The target is a bacterial type II toxin-antitoxin system toxin of the RelE/ParE family.

Target sequence: MADRRPNYKVLPLPIVQKWATKKLSTAQLREGIKLVRQLRFYPAVPDLKIERCGDGLKIDIEHSSIGQQGWLRAVFCVDEKSKTIYVVHLFWKKTNAILVADRVLADQRISALKHALTRGQKPWR

Starting binder sequence: SKIKEIREFLGFIVENLLIMIEEVIELAEDEEEAIREIEEVIKDAKEILKELRKKFKKYLKED

Co-folded model of the target and the binder:
Amino acid sequence: MADRRPNYKVLPLPIVQKWATKKLSTAQLREGIKLVRQLRFYPAVPDLKIERCGDGLKIDIEHSSIGQQGWLRAVFCVDEKSKTIYVVHLFWKKTNAILVADRVLADQRISALKHALTRGQKPWR
Amino acid sequence: SKIKEIREFLGFIVENLLIMIEEVIELAEDEEEAIREIEEVIKDAKEILKELRKKFKKYLKED
């Protein structure tokens, strides 16, 4: 019997949660929840394609129901001290390349998050 | 069923809320700061629930 225990709590930042509930369909939200729950087992997540994205890590979510919008992409970072993975950016990937604006935004959020955690402050606003 | 899906989404919101509350309590320097930060977390949750309610209303009308 495979008995997997989660390694991390996974928290999408409030701004990401608000964007997702506003912009995603119910089916897309379901896929996002599945992703968040899989990330609890990071790094033992062989079904996820995880790559570096600036100062963070990204996952491409293949979603056949997205149609012309392409794939949904999430950027996250790991805080080992709190054992928490923060999902800092969620956006539409309409091409294979990541737009500079999305990378810059994700990096800015990771930087602010790390700065807040170093100061003993909540990592979101 | 659509109702079971709605319950799943609400459960996810509760999971996120609990993580945020635990973290702000851990980081707070005193009880007053903890209460203030919890109030901010609840405010964020209310905003998310407002958007989710709009989506559920639309979703329940679809066949």

All structures and outcomes here are computed predictions, and none has been measured.

What happens when the binder changes E to D at position 5 and I to V at position 13? E5 forms a salt bridge with target R30, while I13 only grazes target Q17.

Result: The step is predicted to boost binding, and this design becomes the parent. D5 keeps the salt bridge, V13 has no stable contact, and binder E23 gains a hydrogen bond to target T84. The shorter acid may hold R30 with less flexibility, but the edits' effects cannot be separated.

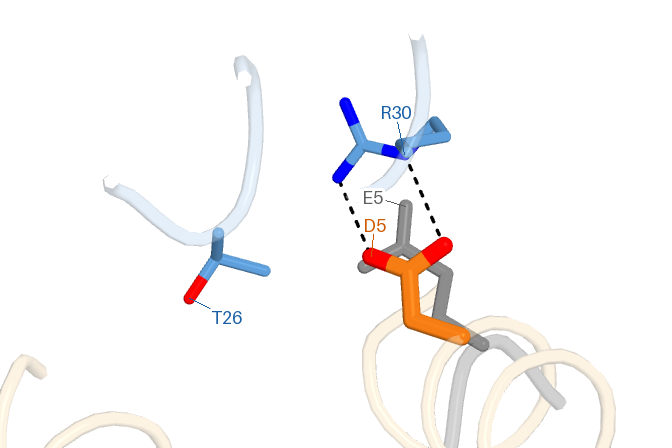
E to D at position 5 near target T26 and R30, with the old side chain gray, the new one orange and target residues blue. The close-ups each come from a single predicted structure, whose polar contacts are dashed; only those that persist from model to model count as bonds in the text.

What about F to I at position 9? The ring lies against target T26, L29, R30 and I33.

Result: The edit is computed to be favorable and joins the parent. I9 covers T26, L29 and I33, while binder D5 now packs against target R30 and binder F12 against target R37. A smaller hydrophobic side chain may let the first helix settle more closely.

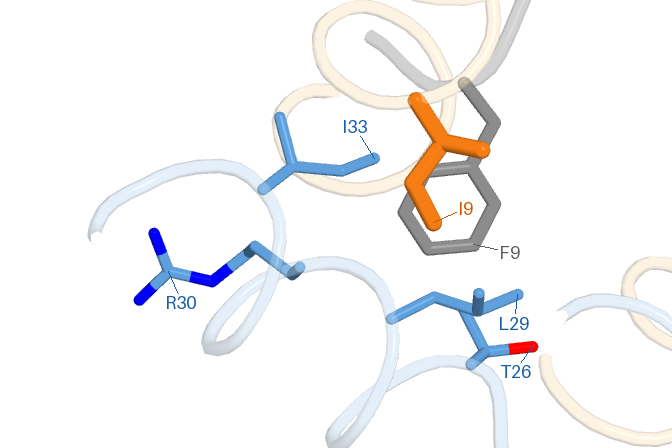
F to I at position 9, with target T26, L29, R30 and I33.

How does the binder fare with D to E at position 44 and E to K at position 51? D44 pairs with target K18, and E51 rests on target K22.

Result: Predicted binding is about the same, so the parent stays. E44 keeps its salt bridge, K51 lies on target T21, and binder E47 loses its bridge to K18. This region seems to tolerate some rearrangement of charge.

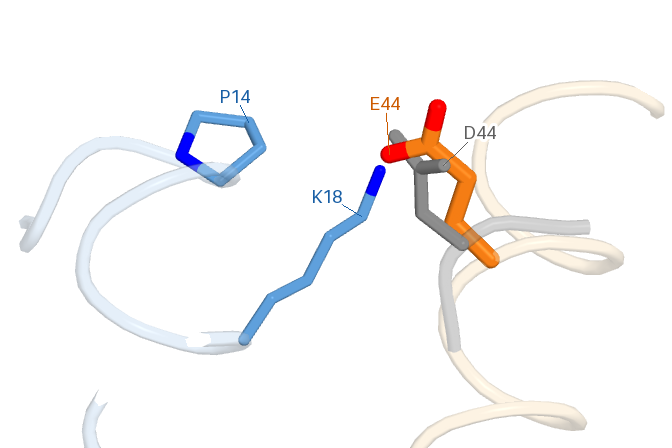
D to E at position 44, with target P14 and K18.

What does M to R at position 20 do? M20 sits among target L11, P14 and W124.

Result: The edit is neutral in silico and is not kept. R20 touches the same residues, probably because arginine's long stem can stand in for methionine.

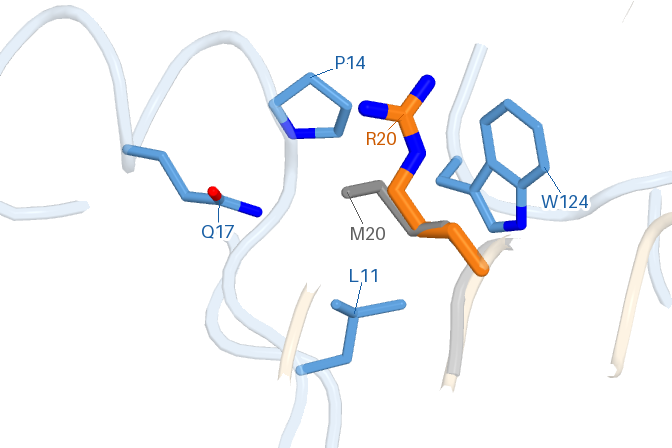
M to R at position 20, with target L11, P14, Q17 and W124.

What follows from D to E at position 44, L to T at position 52 and K to W at position 55? D44 pairs with target K18, and L52 touches target T21. K55 lies along target T21 and L24 through T26, plus L29, hydrogen bonding to the backbone of T21 and L24.

Result: The design is far less likely to bind, by the model, and is dropped. The pose changes: E44 meets target R37, W55 lies on target P14 and W124, and T52 grazes W124. Since E44 was tolerated earlier, the likelier cause is losing the lysine's backbone bonds, the leucine's packing, or both.

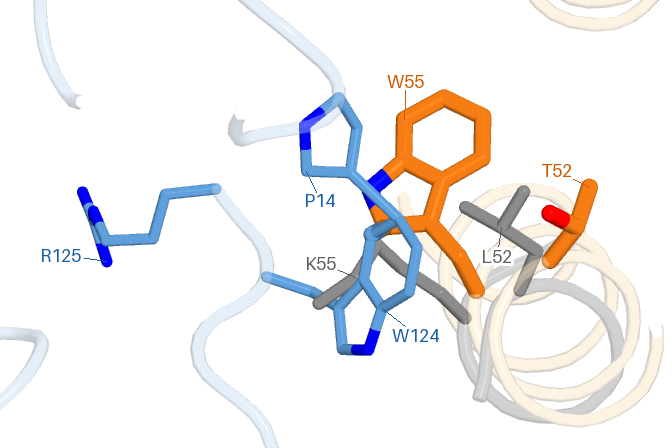
K to W at position 55 and L to T at position 52, with the old binder laid onto the new pose near target P14, W124 and R125.

What about M to Q at position 20, where methionine contacts target L11, P14 and W124?

Result: Predicted binding hardly changes, and the parent stands. Q20 retains L11 and W124 but leaves P14. The site appears to accept long side chains even when their tips are polar.

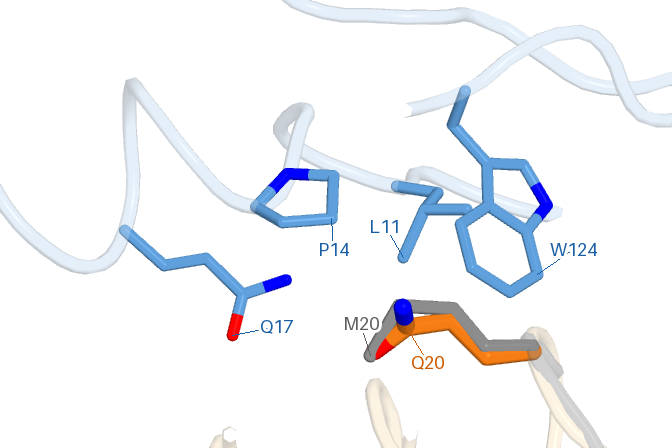
M to Q at position 20, with target L11, P14, Q17 and W124.

What if M to R at position 20 comes with E to Q at position 23 and E to D at position 37? M20 touches target L11, P14 and W124. E23 hydrogen bonds to target Y86 and rests on W124, and E37 pairs with target K122.

Result: This design outperforms in silico and becomes the parent. R20 keeps methionine's contacts, Q23 hydrogen bonds to both Y86 and W124, and D37 bridges K122 and target R125. Binder E33 and E40 also pair with K122 and R125, respectively. R20 was neutral alone, so the benefit plausibly comes from this richer polar network around the target's tail.

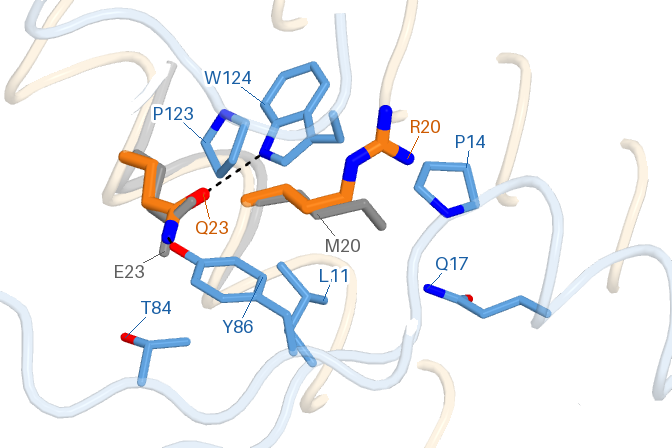
E to Q at position 23 and M to R at position 20, with target L11, P14, Y86 and W124 among the neighbors.

How does L to I at position 27 compare? L27 leans on target G120 and K122.

Result: The edit is computed to be neutral and is set aside. I27 touches target Q121 and K122, apparently an even trade along this loop.

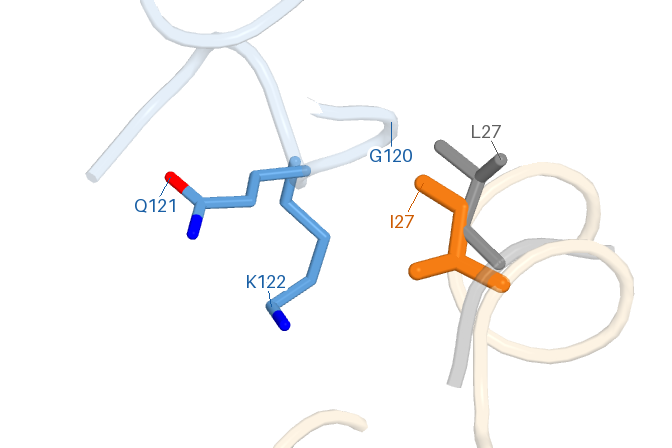
L to I at position 27, with target G120, Q121 and K122.

What happens with F to Y at position 12 and L to V at position 27? F12 packs against target P12, I33 and R37, and L27 against target G120 and K122.

Result: The pair is predicted to diminish binding and is discarded. Both new residues keep those contacts, and V27 adds target Q121, but binder E33 and E40 lose their salt bridges. The hydroxyl may suit a largely nonpolar patch poorly, or valine may shift the fit at the tail.

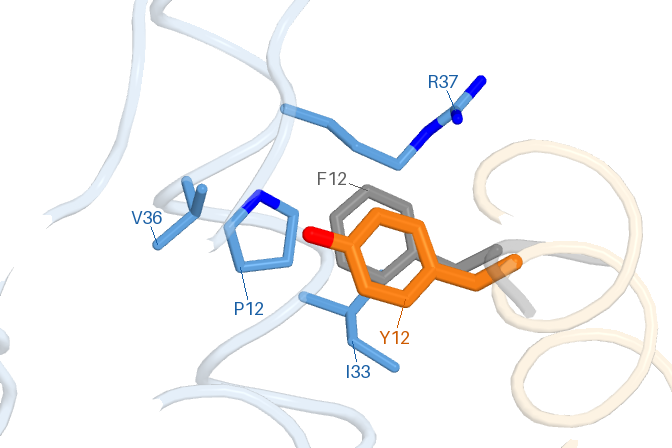
F to Y at position 12, with target P12, I33, V36 and R37.

What does Y to N at position 59 do? The ring rests on target T26.

Result: The edit underperforms in silico, so Y59 stays. N59 hydrogen bonds to T26, but the packing is lost. An exposed hydrogen bond competes with water and probably cannot replace the ring's broad contact.

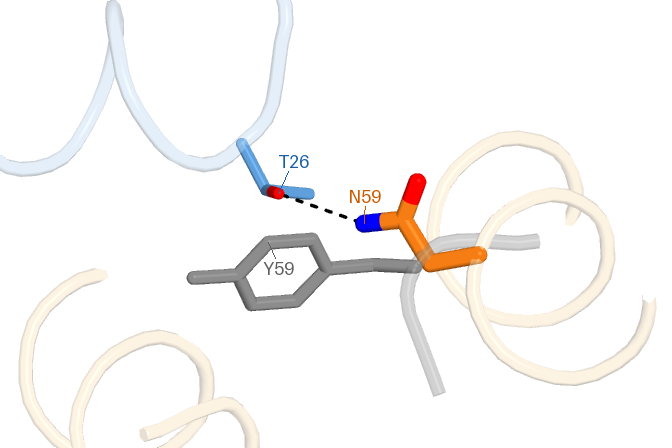
Y to N at position 59, beside target T26.

And E to Q at position 51? In this parent, E51 only brushes target T21 and K22.

Result: The design is about as likely to bind, by the model, and the parent is retained. Q51 lies against T21, and the charge at this peripheral position seems to matter little.

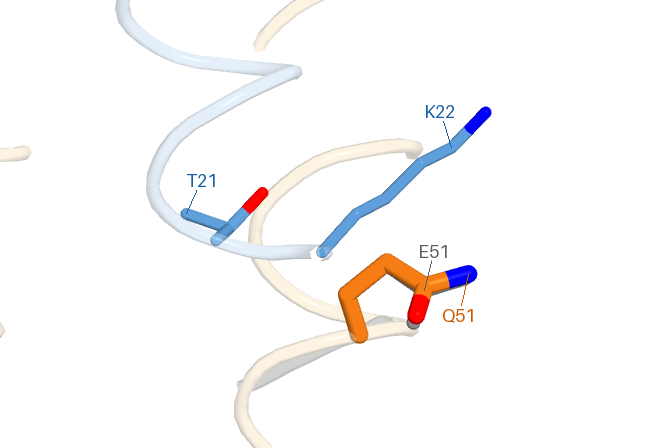
E to Q at position 51, with target T21 and K22.

What comes of E to D at position 8, V to E at position 41 and Y to R at position 59? The old residues lie against target R30, W124 and T26, respectively.

Result: The step is computed to be strongly unfavorable and is not kept. D8 scarcely reaches target R30 and I33. E41 pairs with target K122 and hydrogen bonds to W124, replacing binder Q23 in that role, while R59 packs and hydrogen bonds at T26. Putting charges in place of valine and tyrosine may cost more than the new bonds return.

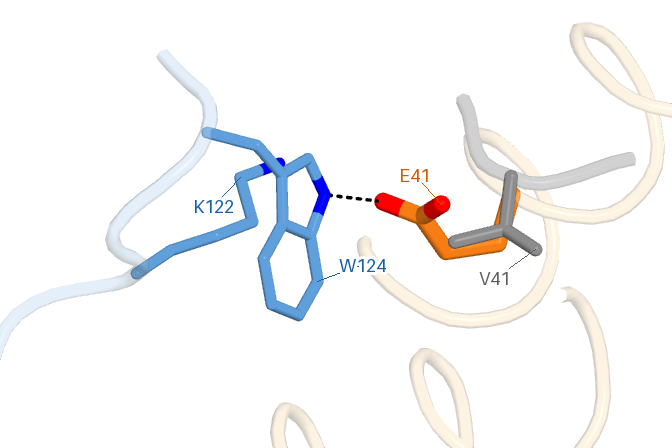
V to E at position 41, with target K122 and W124.

What about E to D at position 40, where glutamate forms a salt bridge with target R125?

Result: Predicted binding stays level, and E40 remains. The shorter D40 hardly reaches R125. That bridge seems dispensable, perhaps because binder D37 engages the same arginine.

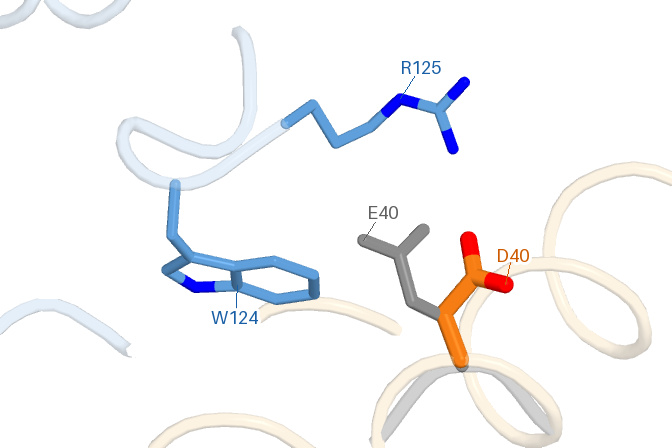
E to D at position 40, with target W124 and R125.

How do I to K at position 19, E to Q at position 47 and L to F at position 52 fare? I19 lies on target K9 and L11, E47 pairs with target K18, and L52 touches target T21.

Result: They are predicted to diminish binding sharply and are dropped. K19 keeps its neighbors and hydrogen bonds to the backbone of target V10. Q47 loses the salt bridge, and F52 extends to target L29 as binder K55 loses its packing on T21. Charge repulsion beside K9 or crowding by the ring could be responsible.

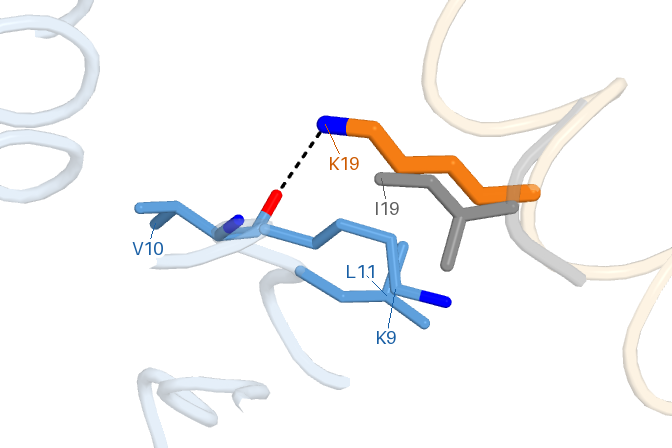
I to K at position 19, with target K9, V10 and L11.

What if E to Q at position 47 and L to F at position 52 come instead with I to V at position 48? I48 contacts target Q17 and T21, while E47 meets target K18 and L52 meets T21.

Result: The design underperforms in silico and is set aside. Q47 loses contact, V48 retains only Q17, and F52 again reaches target L29. Binder D44 also stops packing on K18, suggesting a looser fit along the target helix. The milder loss hints that K19 contributed in the previous step, though no edit is isolated.

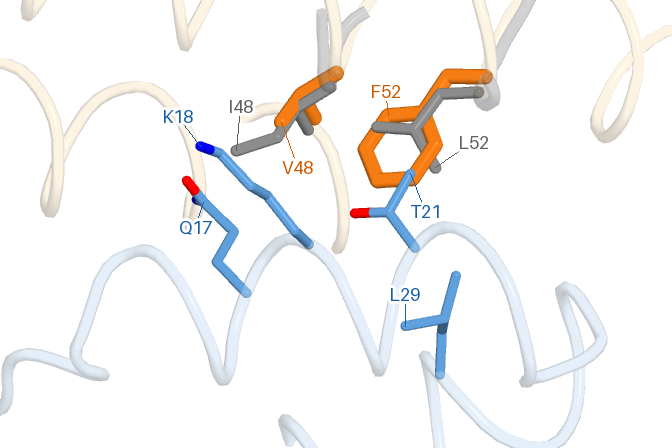
I to V at position 48 and L to F at position 52, with target Q17, K18, T21 and L29.

What follows from E to W at position 8, Q to Y at position 23 and I to T at position 48? E8 touches target R30, Q23 hydrogen bonds to target Y86 and W124, and I48 rests on target Q17 and T21.

Result: The design is less likely to bind, by the model, and the parent stays. W8 spreads across target R30, I33 and K34. Y23 packs on target P123 and W124 without glutamine's hydrogen bonds, and T48 nearly loses contact. The added aromatic surface apparently does not offset those losses.

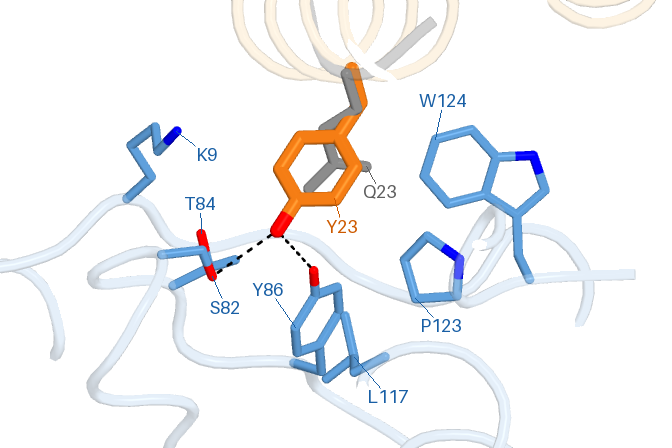
Q to Y at position 23, with target Y86, P123 and W124 among the neighbors.

What happens with I to V at position 19, V to F at position 24 and E to S at position 51? I19 contacts target K9 and L11, V24 touches target W124, and E51 skims target T21 and K22.

Result: The step is computed to be highly unfavorable and is discarded. V19 keeps its neighbors, F24 adds target K122, and S51 rests on T21. Binder N16 loses packing on L11 and target Q17, and binder Q23 loses its bond to W124. The bulky ring may push the first helix out of place, although the other edits could contribute.

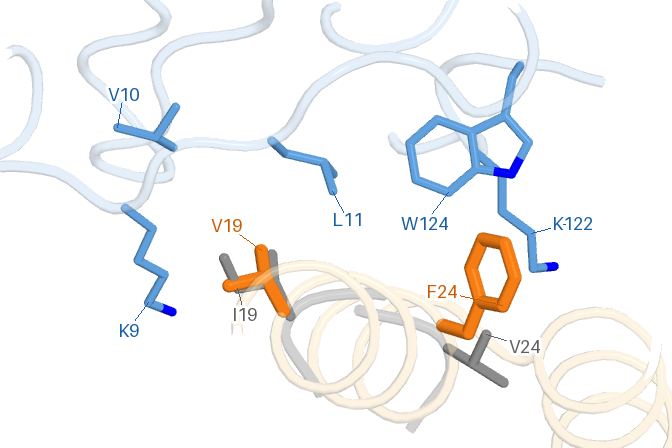
I to V at position 19 and V to F at position 24, with target K9, L11, K122 and W124.

What about D to L at position 5, V to Q at position 41 and Y to S at position 59? D5 pairs with target R30, V41 touches target W124, and Y59 covers target T26.

Result: The design underperforms by a wide margin in silico and is not kept. L5 and Q41 stay in contact, but the R30 salt bridge is gone. S59 scarcely reaches T26, and binder F56 loses that residue too. Lost charge pairing and thinner packing probably add up.

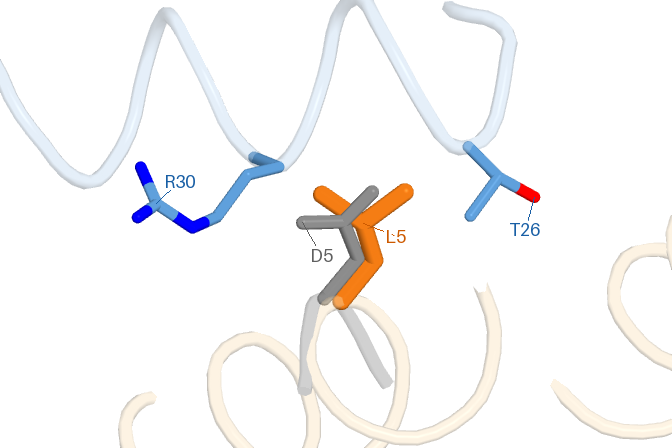
D to L at position 5, with target T26 and R30.

The best design overall comes from the seventh step and carries D5, I9, V13, R20, Q23 and D37. Its interface is confidently modelled, and it is predicted to be far more likely to bind than the start.

Final binder sequence: SKIKDIREILGFVVENLLIRIEQVIELAEDEEEAIRDIEEVIKDAKEILKELRKKFKKYLKED

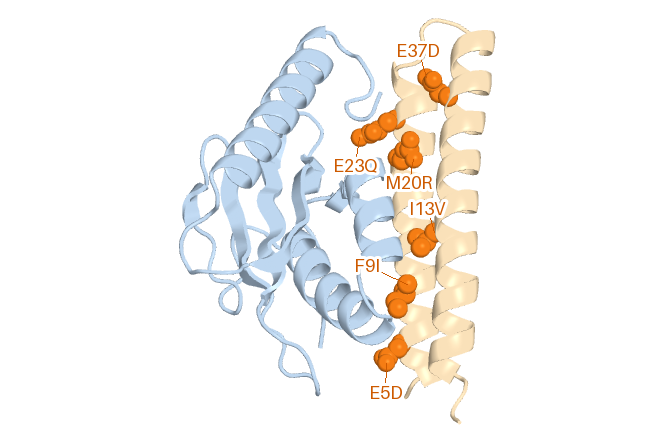
The final complex, with the target pale blue, the binder pale orange and side chains that differ from the start as orange spheres.

What does this target want from a binder? Along the binder's first helix, the predictions favor nonpolar packing bordered by acids. I9 and F12 cover the patch around target I33, I19 lies on target L11, and D5 and E15 meet target R30 and R37. Binder N16 hydrogen bonds to target Q17.

At the target's tail, they favor compact V24 and V41 against W124, Q23 bonding to Y86 and W124, and acids such as D37 facing K122 and R125. Along the binder's second helix, they favor acids near target K18, I48 and L52 on target T21, K55 bonding to the target backbone, and Y59 on target T26. Binder positions 20, 27, 40, 44 and 51 tolerate the similar-sized or polar replacements described in the neutral steps.

The predictions argue against trading the ring at binder position 59 for a small polar group. With less certainty, since these edits come in groups, they also argue against large rings at 23, 24, 52 or 55, a positive charge at 19, polar residues at 41 and smaller ones at 48. New hydrogen bonds do not reliably repay lost packing.